# A nanobody against the UPF0102 protein E4H42_03400

An arginine projects from a loop of the target, the UPF0102 protein E4H42_03400 from Chromatiales, and meets two acidic side chains of a nanobody. The rest of the site offers an exposed strand, several aromatic rings and more arginines. Nothing here has been assayed: all structures and effects on binding are a model's predictions.

Target: MEYRRTGLVGQRAEQFAFGYLQKHGLRPIARNFHRRGGEIDLIMLDGECLTFIEVRYRASTAFGSASQTVDFHKQRKIIRTAALFVAQSRRYATHTMRFDIVAIEGSEELNVEWIKDAFRPNNSTL

Starting nanobody: QVQLVESGGGLVQPGRSLRLSCAASGYNVSGLLMAWYRQAPGKQRELVASILSKTYTDYADSVKGRFTISRDNGKNTVYLQMNSLKPEDTAVYYCNVEYLDYWGQGTQVTVSS

Folding the sequences together gives this model.
Amino acid sequence: MEYRRTGLVGQRAEQFAFGYLQKHGLRPIARNFHRRGGEIDLIMLDGECLTFIEVRYRASTAFGSASQTVDFHKQRKIIRTAALFVAQSRRYATHTMRFDIVAIEGSEELNVEWIKDAFRPNNSTL
Amino acid sequence: QVQLVESGGGLVQPGRSLRLSCAASGYNVSGLLMAWYRQAPGKQRELVASILSKTYTDYADSVKGRFTISRDNGKNTVYLQMNSLKPEDTAVYYCNVEYLDYWGQGTQVTVSS
């Protein structure tokens, strides 16, 4: 059972992921970017690559495979929302796009798994 | 249809302070990277400070320790507190929504005795 909370726990996980990615050289563009029907947790630049990041959190390792995937429906929402982001921006129209997952796991000590290029538009003509 | 309105500029003596405001309307800029730029006569527009959140700010080396960027998401407004002003800070200051590449009209800051 995997979920993202909007309360204190969700904020801590997202902030932890943000700090981790900054430490690895990514520069922030936006957070909690909302459009009709979709949301992107973090939008950051990895060099010339425009990276759209989904943050996942689990307090326990009891469900071992929970950090691996974003379901297809969620992926489509993220991809659509990213397309809207790029369409509204003159600054990033020619940047390469990438969709990453940052999985945060644990309670007392947090472990990070950064899955670069975790999914792509399957039927996209982007 | 973002509108950005800068205010708070003026003529001040060296060593004094000013606080600039950038009020955004027509779009909720919460969660977006916001920046202050400045342009002195005959020079290129340069980044002064940027802010994403309370815990993410960045500053040009020339203003570190003197300027503080902040935001009030409830008012959809970004601020630049400018302390210990120098003649070299004289410029038109512009507010910018980085991802949208939207700019305000600017507010003049003149630091002169």

Residues are numbered sequentially along each chain, without an antibody numbering scheme.

The loop arginine is target R91, and its partners are E98 and D101 in the binder's CDR3. Nearby, binder Y99 lies against target F33, F85, Q88 and S89. In CDR1, binder G31 and L33 form backbone hydrogen bonds with the target strand at R31 and I29. In CDR2, binder L52 and Y56 cover target F18 and P28. Each mutant is built on the running best, initially this design.

## G31→Q

If G31→Q is introduced into the binder, binding is predicted to weaken. The glycine pairs its backbone with that of target R31, and the mutant has no reliable pose. Glutamine could in principle make the same bond, so its long side chain may be awkward to accommodate.

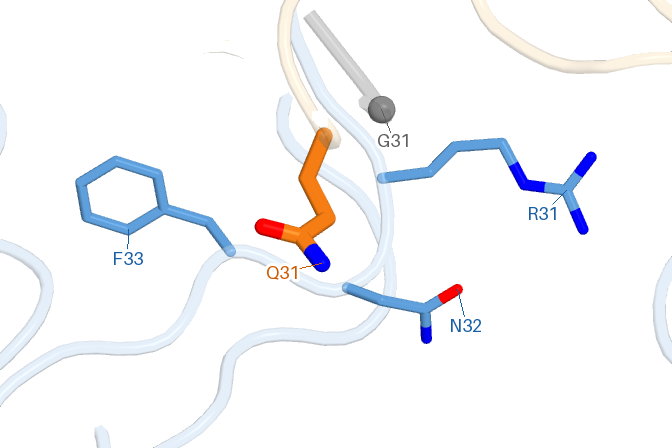
G31→Q near target R31, N32 and F33, with the old side chain gray, the new one orange and target residues blue. In every panel, a dashed line is a polar contact in that particular model; a bond that most other predictions lack is treated as absent in the text.

## G31→V, E98→D and Y99→R

With G31→V, E98→D and Y99→R, predicted affinity falls below that of the running best. The edits affect the backbone partner of target R31, a salt bridge to target R91 and the ring against target F33 and F85. No dependable complex emerges, and the loss cannot be assigned to any one edit.

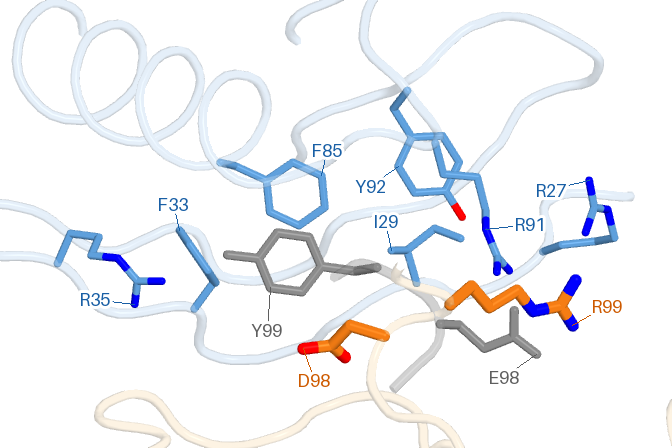
Y99→R and E98→D laid onto the earlier pose, near target F33, F85, R91 and Y92.

## Y99→K

Assessed against the target, the Y99→K mutant is expected to bind less strongly than the running best. Besides packing against target F33 and F85, the tyrosine hydrogen-bonds to target Q88. The mutant cannot be placed with confidence; lysine probably substitutes poorly for the ring, and brings positive charge to an arginine-rich surface.

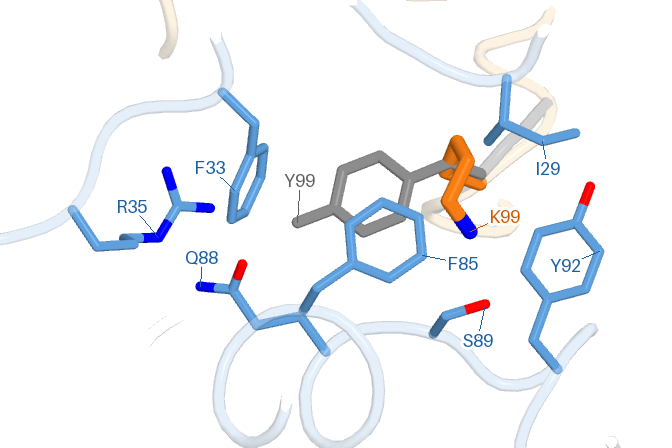
Y99→K laid onto the earlier pose, among target F33, F85, Q88 and S89.

## L100→Y

Computationally, the binder carrying L100→Y compares unfavorably with the running best. The CDR3 leucine rests on target Q88, while the tyrosine's contacts are uncertain. Its hydroxyl, with the extra reach and need for a polar partner, may suit this spot poorly.

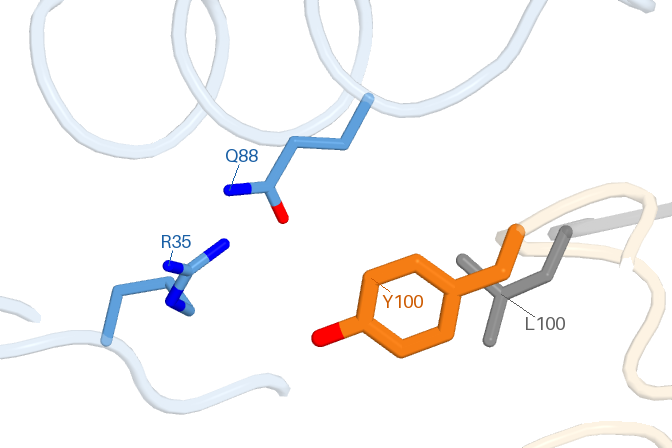
L100→Y beside target R35 and Q88.

## Y56→D

If Y56→D is introduced, modelled binding weakens. The tyrosine spans target F18, Q22 and P28, and the mutant finds no convincing pose. A short, charged aspartate is unlikely to replace a broad ring on this largely nonpolar patch.

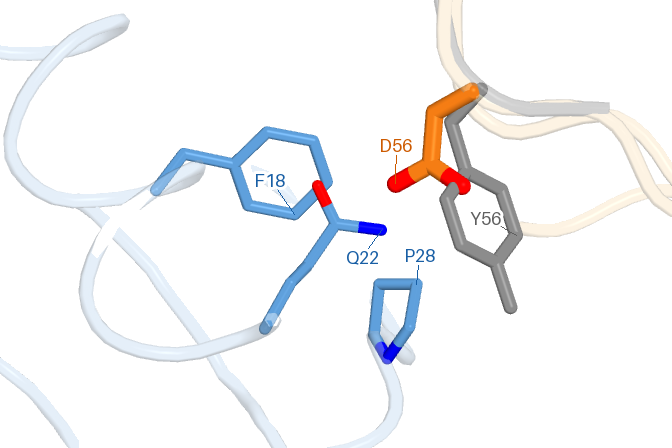
Y56→D laid onto the earlier pose, facing target F18, Q22 and P28.

## Y27→T and L100→F

For the mutant with Y27→T and L100→F, computed affinity decreases relative to the running best. Binder Y27, in CDR1, leans on target R35 and hydrogen-bonds to it, while binder L100 touches target Q88. Neither replacement can be located reliably, and this mutant alone cannot separate their effects.

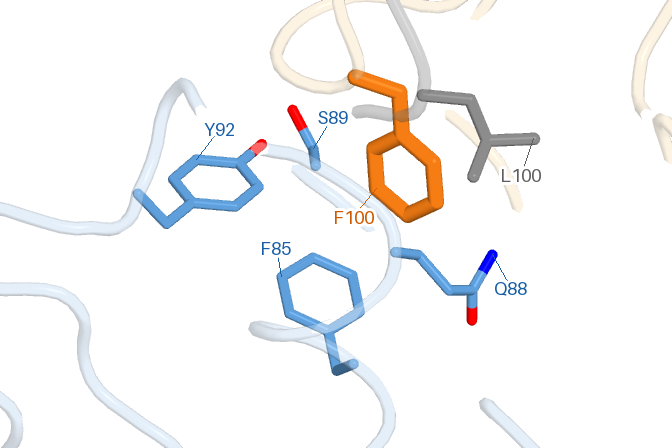
L100→F near target F85, Q88, S89 and Y92.

## G31→N, T55→D and E98→R

The mutant combining G31→N, T55→D and E98→R is predicted to bind less strongly than the running best. The original residues bond to target R31, Q15 and R91 respectively, and the new arrangement is unresolved. Repulsion between binder R98 and target R91 is plausible, though either other edit could contribute.

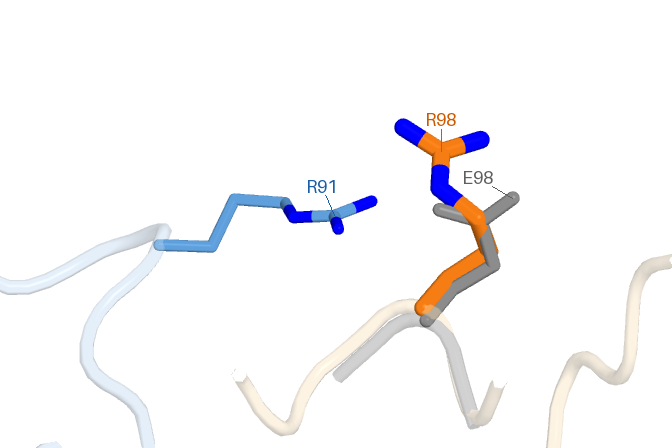
E98→R laid onto the earlier pose, next to target R91.

## L100→F

In the computation, the binder carrying L100→F binds comparably to the running best, and the edit is not kept. Phenylalanine retains leucine's contact with target Q88 and adds S89. Its binder neighbour Y99 gains target I29 but gives up F33 and Q88, so gains and losses may cancel.

This result points to the hydroxyl as the problem in L100→Y, and implicates Y27→T in the earlier pair.

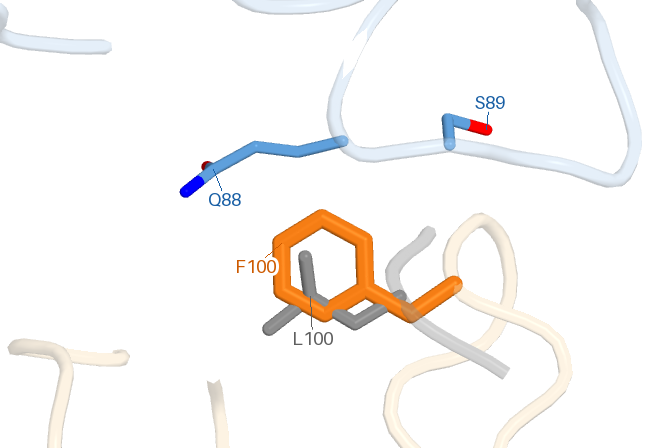
L100→F beside target Q88 and S89.

## Y27→M and L32→Y

If Y27→M and L32→Y enter the binder together, binding is expected to weaken. Methionine cannot reproduce the tyrosine's hydrogen bond to target R35, and a larger ring replaces the CDR1 leucine that touches target F33. With no trustworthy pose, either edit may be responsible.

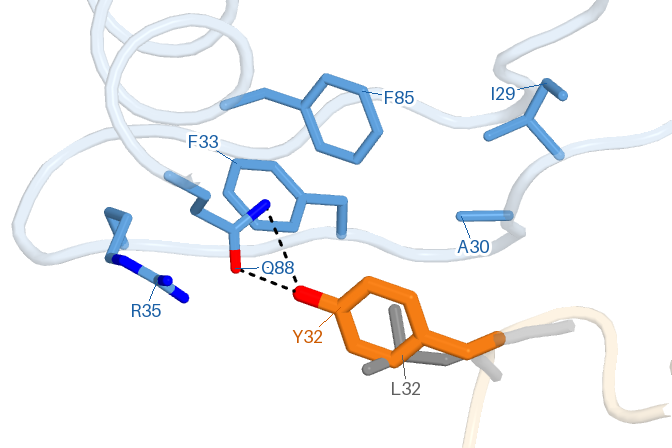
L32→Y near target I29, A30, F33 and R35.

## E98→P

With E98→P, predicted affinity drops relative to the running best. The glutamate holds target R91 through both a salt bridge and a backbone hydrogen bond. The mutant's placement is uncertain, but proline has no charge and constrains the backbone, so it could disrupt both.

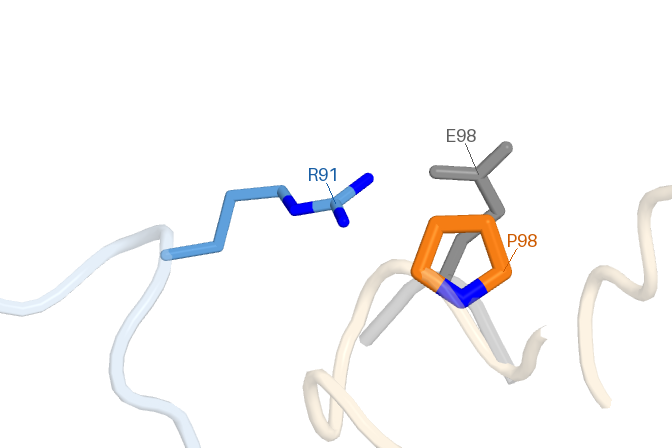
E98→P laid onto the earlier pose, next to target R91.

## L32→W

Modelled against the target, the L32→W mutant binds less strongly than the running best. Leucine fits against target F33, whereas tryptophan yields no settled complex. Together with the mutant containing L32→Y, this suggests limited room for a large ring.

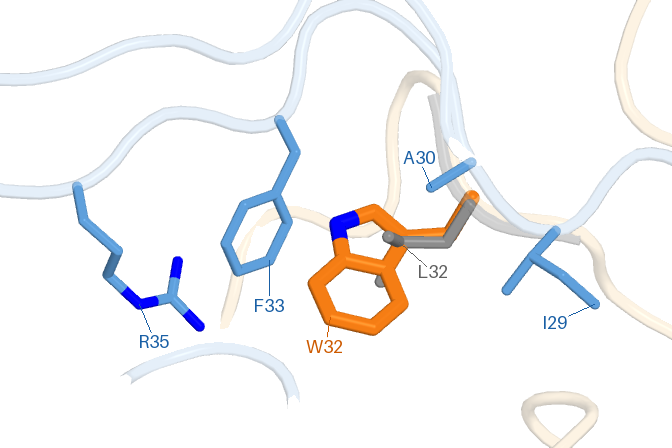
L32→W laid onto the earlier pose, near target I29, A30, F33 and R35.

## E98→D

Computationally, the binder carrying E98→D binds far more favorably than the running best, and takes its place. Aspartate preserves the salt bridge and backbone hydrogen bond to target R91, packs against that arginine and adds a hydrogen bond to target Y92. Binder D101 also settles against R91.

Some contacts go: binder Y27 no longer packs against target R35, and target Q88 loses its hydrogen bond with binder Y99 and its contact with binder L100. The same charge on a side chain one methylene shorter apparently fits the target loop well enough to outweigh these losses. The earlier triple mutant containing this edit gave no sign of its value.

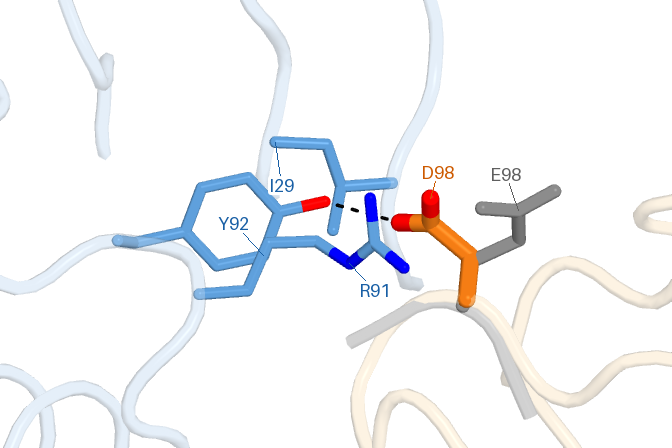
E98→D with target I29, R91 and Y92.

## Y27→H, G31→N and L52→F

If Y27→H, G31→N and L52→F are added, predicted binding improves, and all three are carried forward. Histidine gives up the hydrogen bond to target R35 and has no lasting partner. Asparagine keeps the backbone pairing with target R31 while adding a hydrogen bond and packing there, so glycine is not required. Phenylalanine covers target F18, P28, A30 and R31, as leucine does, and also reaches I29.

Elsewhere, binder N96 and Y99 gain hydrogen bonds to target R91 and R35 respectively, though Y99 loses one to the backbone of target F85. Fuller coverage of the strand may explain the gain, but no edit is isolated.

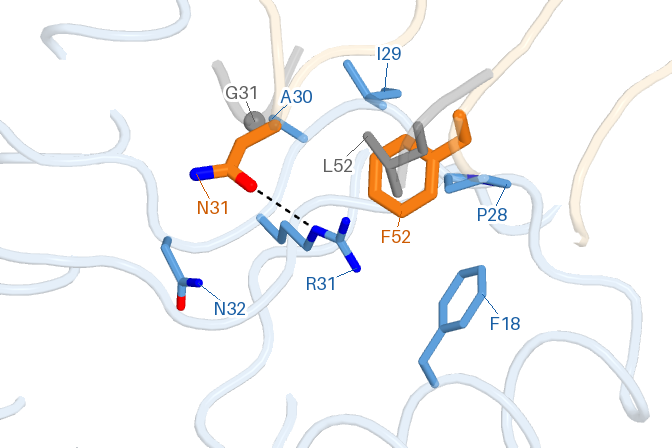
L52→F and G31→N near target F18, P28, I29, A30 and R31.

## K54→D

With K54→D, computed affinity rises, making this mutant the running best. Neither side chain at this CDR2 position touches the target steadily, so contacts do not explain the result. Exchanging a positive charge for a negative one may help at a distance from the site's arginines.

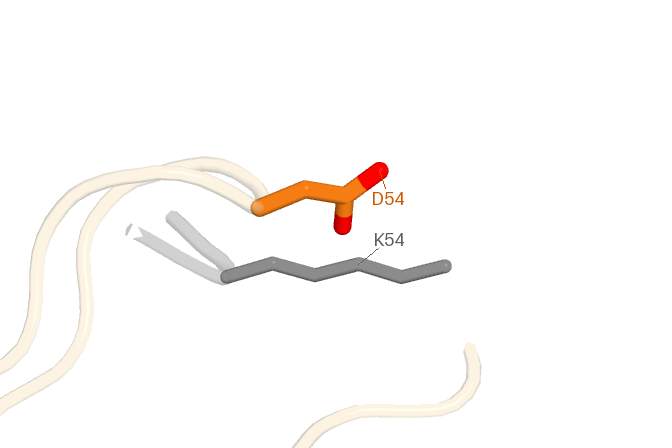
K54→D, with no target residue close enough to be drawn.

## T55→D

The T55→D mutant is expected to bind the target far less strongly than the running best. Threonine hydrogen-bonds to target Q15, and no credible pose remains with aspartate. The loss of the hydroxyl, or a second charge right beside binder D54, may be responsible. A charge that helps at one position need not help at the next.

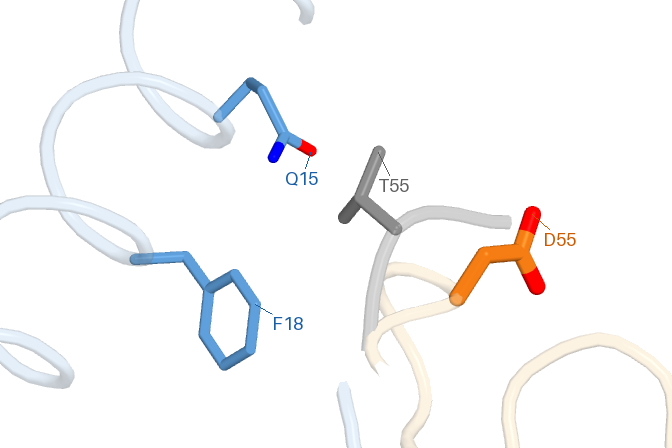
T55→D laid onto the earlier pose, near target Q15 and F18.

## H27→I and S53→G

In the model, the binder carrying H27→I and S53→G compares favorably with the running best and succeeds it. Binder position 27 still has no stable contact, and position 53 still only grazes target R31. Binder S30 gains a backbone hydrogen bond to that arginine, but the like charge of framework R71 also comes near it, and binder N96 loses its bond to target R91. The edited residues' own contacts leave the gain unexplained; a small adjustment of the loops is possible.

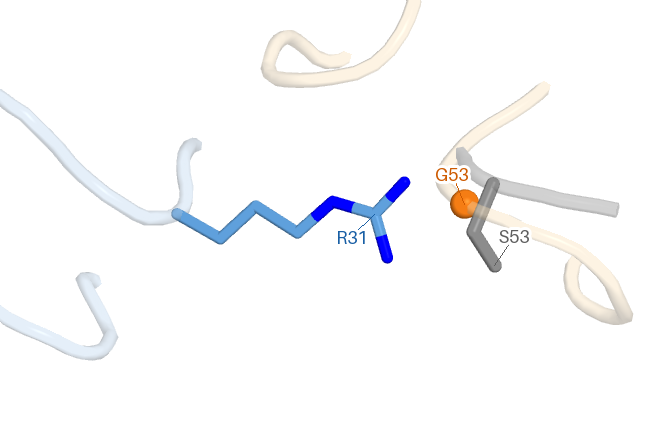
S53→G near target R31.

## I27→Y, F52→L and D98→E

If I27→Y, F52→L and D98→E restore three starting residues, binding is predicted to weaken greatly. Tyrosine hydrogen-bonds to target R35 and Q88, but leucine loses target I29 and glutamate loses target Y92. Binder N31 also gives up its extra hydrogen bond and packing with target R31.

New hydrogen bonds elsewhere, including one from binder T55 to target Q15, evidently do not compensate. The earlier single edit makes position 98 a likely contributor, although its share here is unknown.

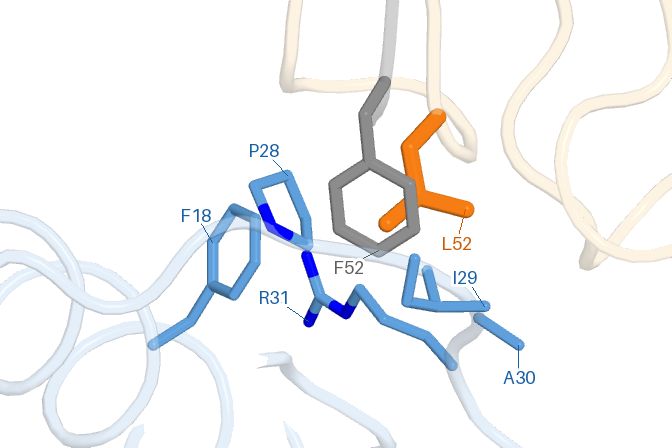
F52→L with target F18, P28, I29, A30 and R31.

## L33→P

With L33→P, modelled affinity falls far below that of the running best. Leucine packs against target I29 and pairs with its backbone. The mutant adopts a different pose, with the proline against target P121. Proline lacks an amide hydrogen and fits strands poorly, which probably undoes the pairing that aligns CDR1.

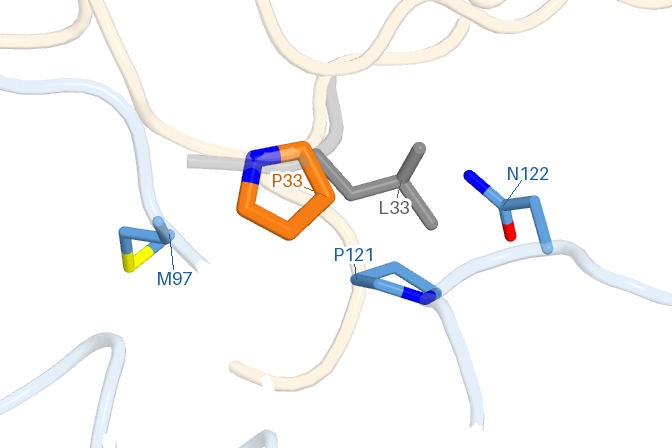
L33→P with the old binder laid onto the new pose, near target M97, P121 and N122.

## F52→M, D98→E and Y99→M

Assessed against the target, the mutant with F52→M, D98→E and Y99→M is predicted to bind far less strongly than the running best. Flexible chains replace one ring on the target strand and another among target F33, F85 and Y92, while the acid facing target R91 lengthens. No clear pose results, and all three edits could contribute.

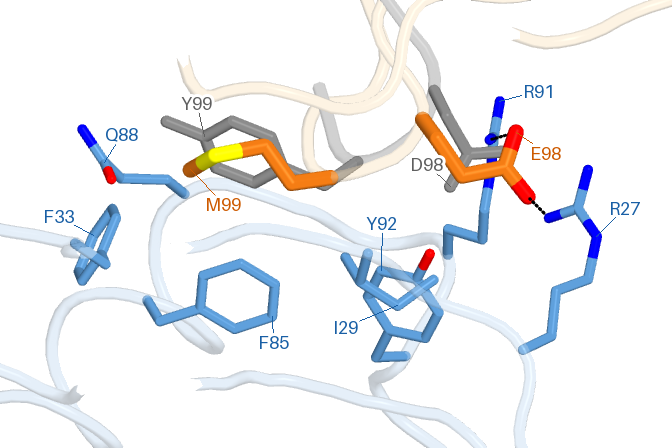
Y99→M and D98→E near target F33, F85, R91 and Y92.

## The resulting design

The best design overall is the mutant made by H27→I and S53→G. Relative to the start, it carries Y27→I, G31→N, L52→F, S53→G, K54→D and E98→D. Its predicted binding is far better, and its interface is modelled with confidence.

Final nanobody: QVQLVESGGGLVQPGRSLRLSCAASGINVSNLLMAWYRQAPGKQRELVASIFGDTYTDYADSVKGRFTISRDNGKNTVYLQMNSLKPEDTAVYYCNVDYLDYWGQGTQVTVSS

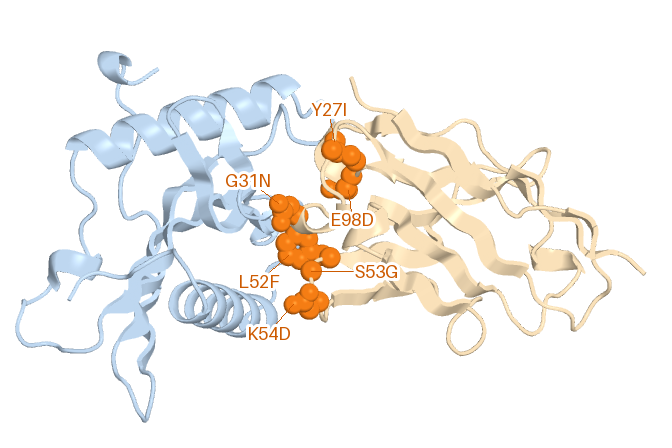
The whole final complex, with the target pale blue, the binder pale orange and side chains that differ from the start as orange spheres.

## What this target wants

At target R91, the predictions favor acidic side chains at binder positions 98 and 101. Aspartate at 98, which also engages target Y92, gives the largest gain from a single edit. Along the target strand, they favor backbone bonds from binder S30, N31 and L33, with the asparagine making further contacts to target R31.

Aromatic rings carry much of the modelled packing: binder F52 and Y56 over target F18 and P28, and binder Y99 among target F33, F85 and Y92. Binder position 100 accepts leucine or phenylalanine, position 54 prefers aspartate to lysine, and position 27 need not touch the target.

Within the binder, the predictions disfavor proline at 33 or 98, aspartate at 55 or 56, lysine at 99, glutamine at 31, tryptophan at 32 and tyrosine at 100. Edits seen only in losing combinations remain open questions, since both E98→D and G31→N first appear in such mutants.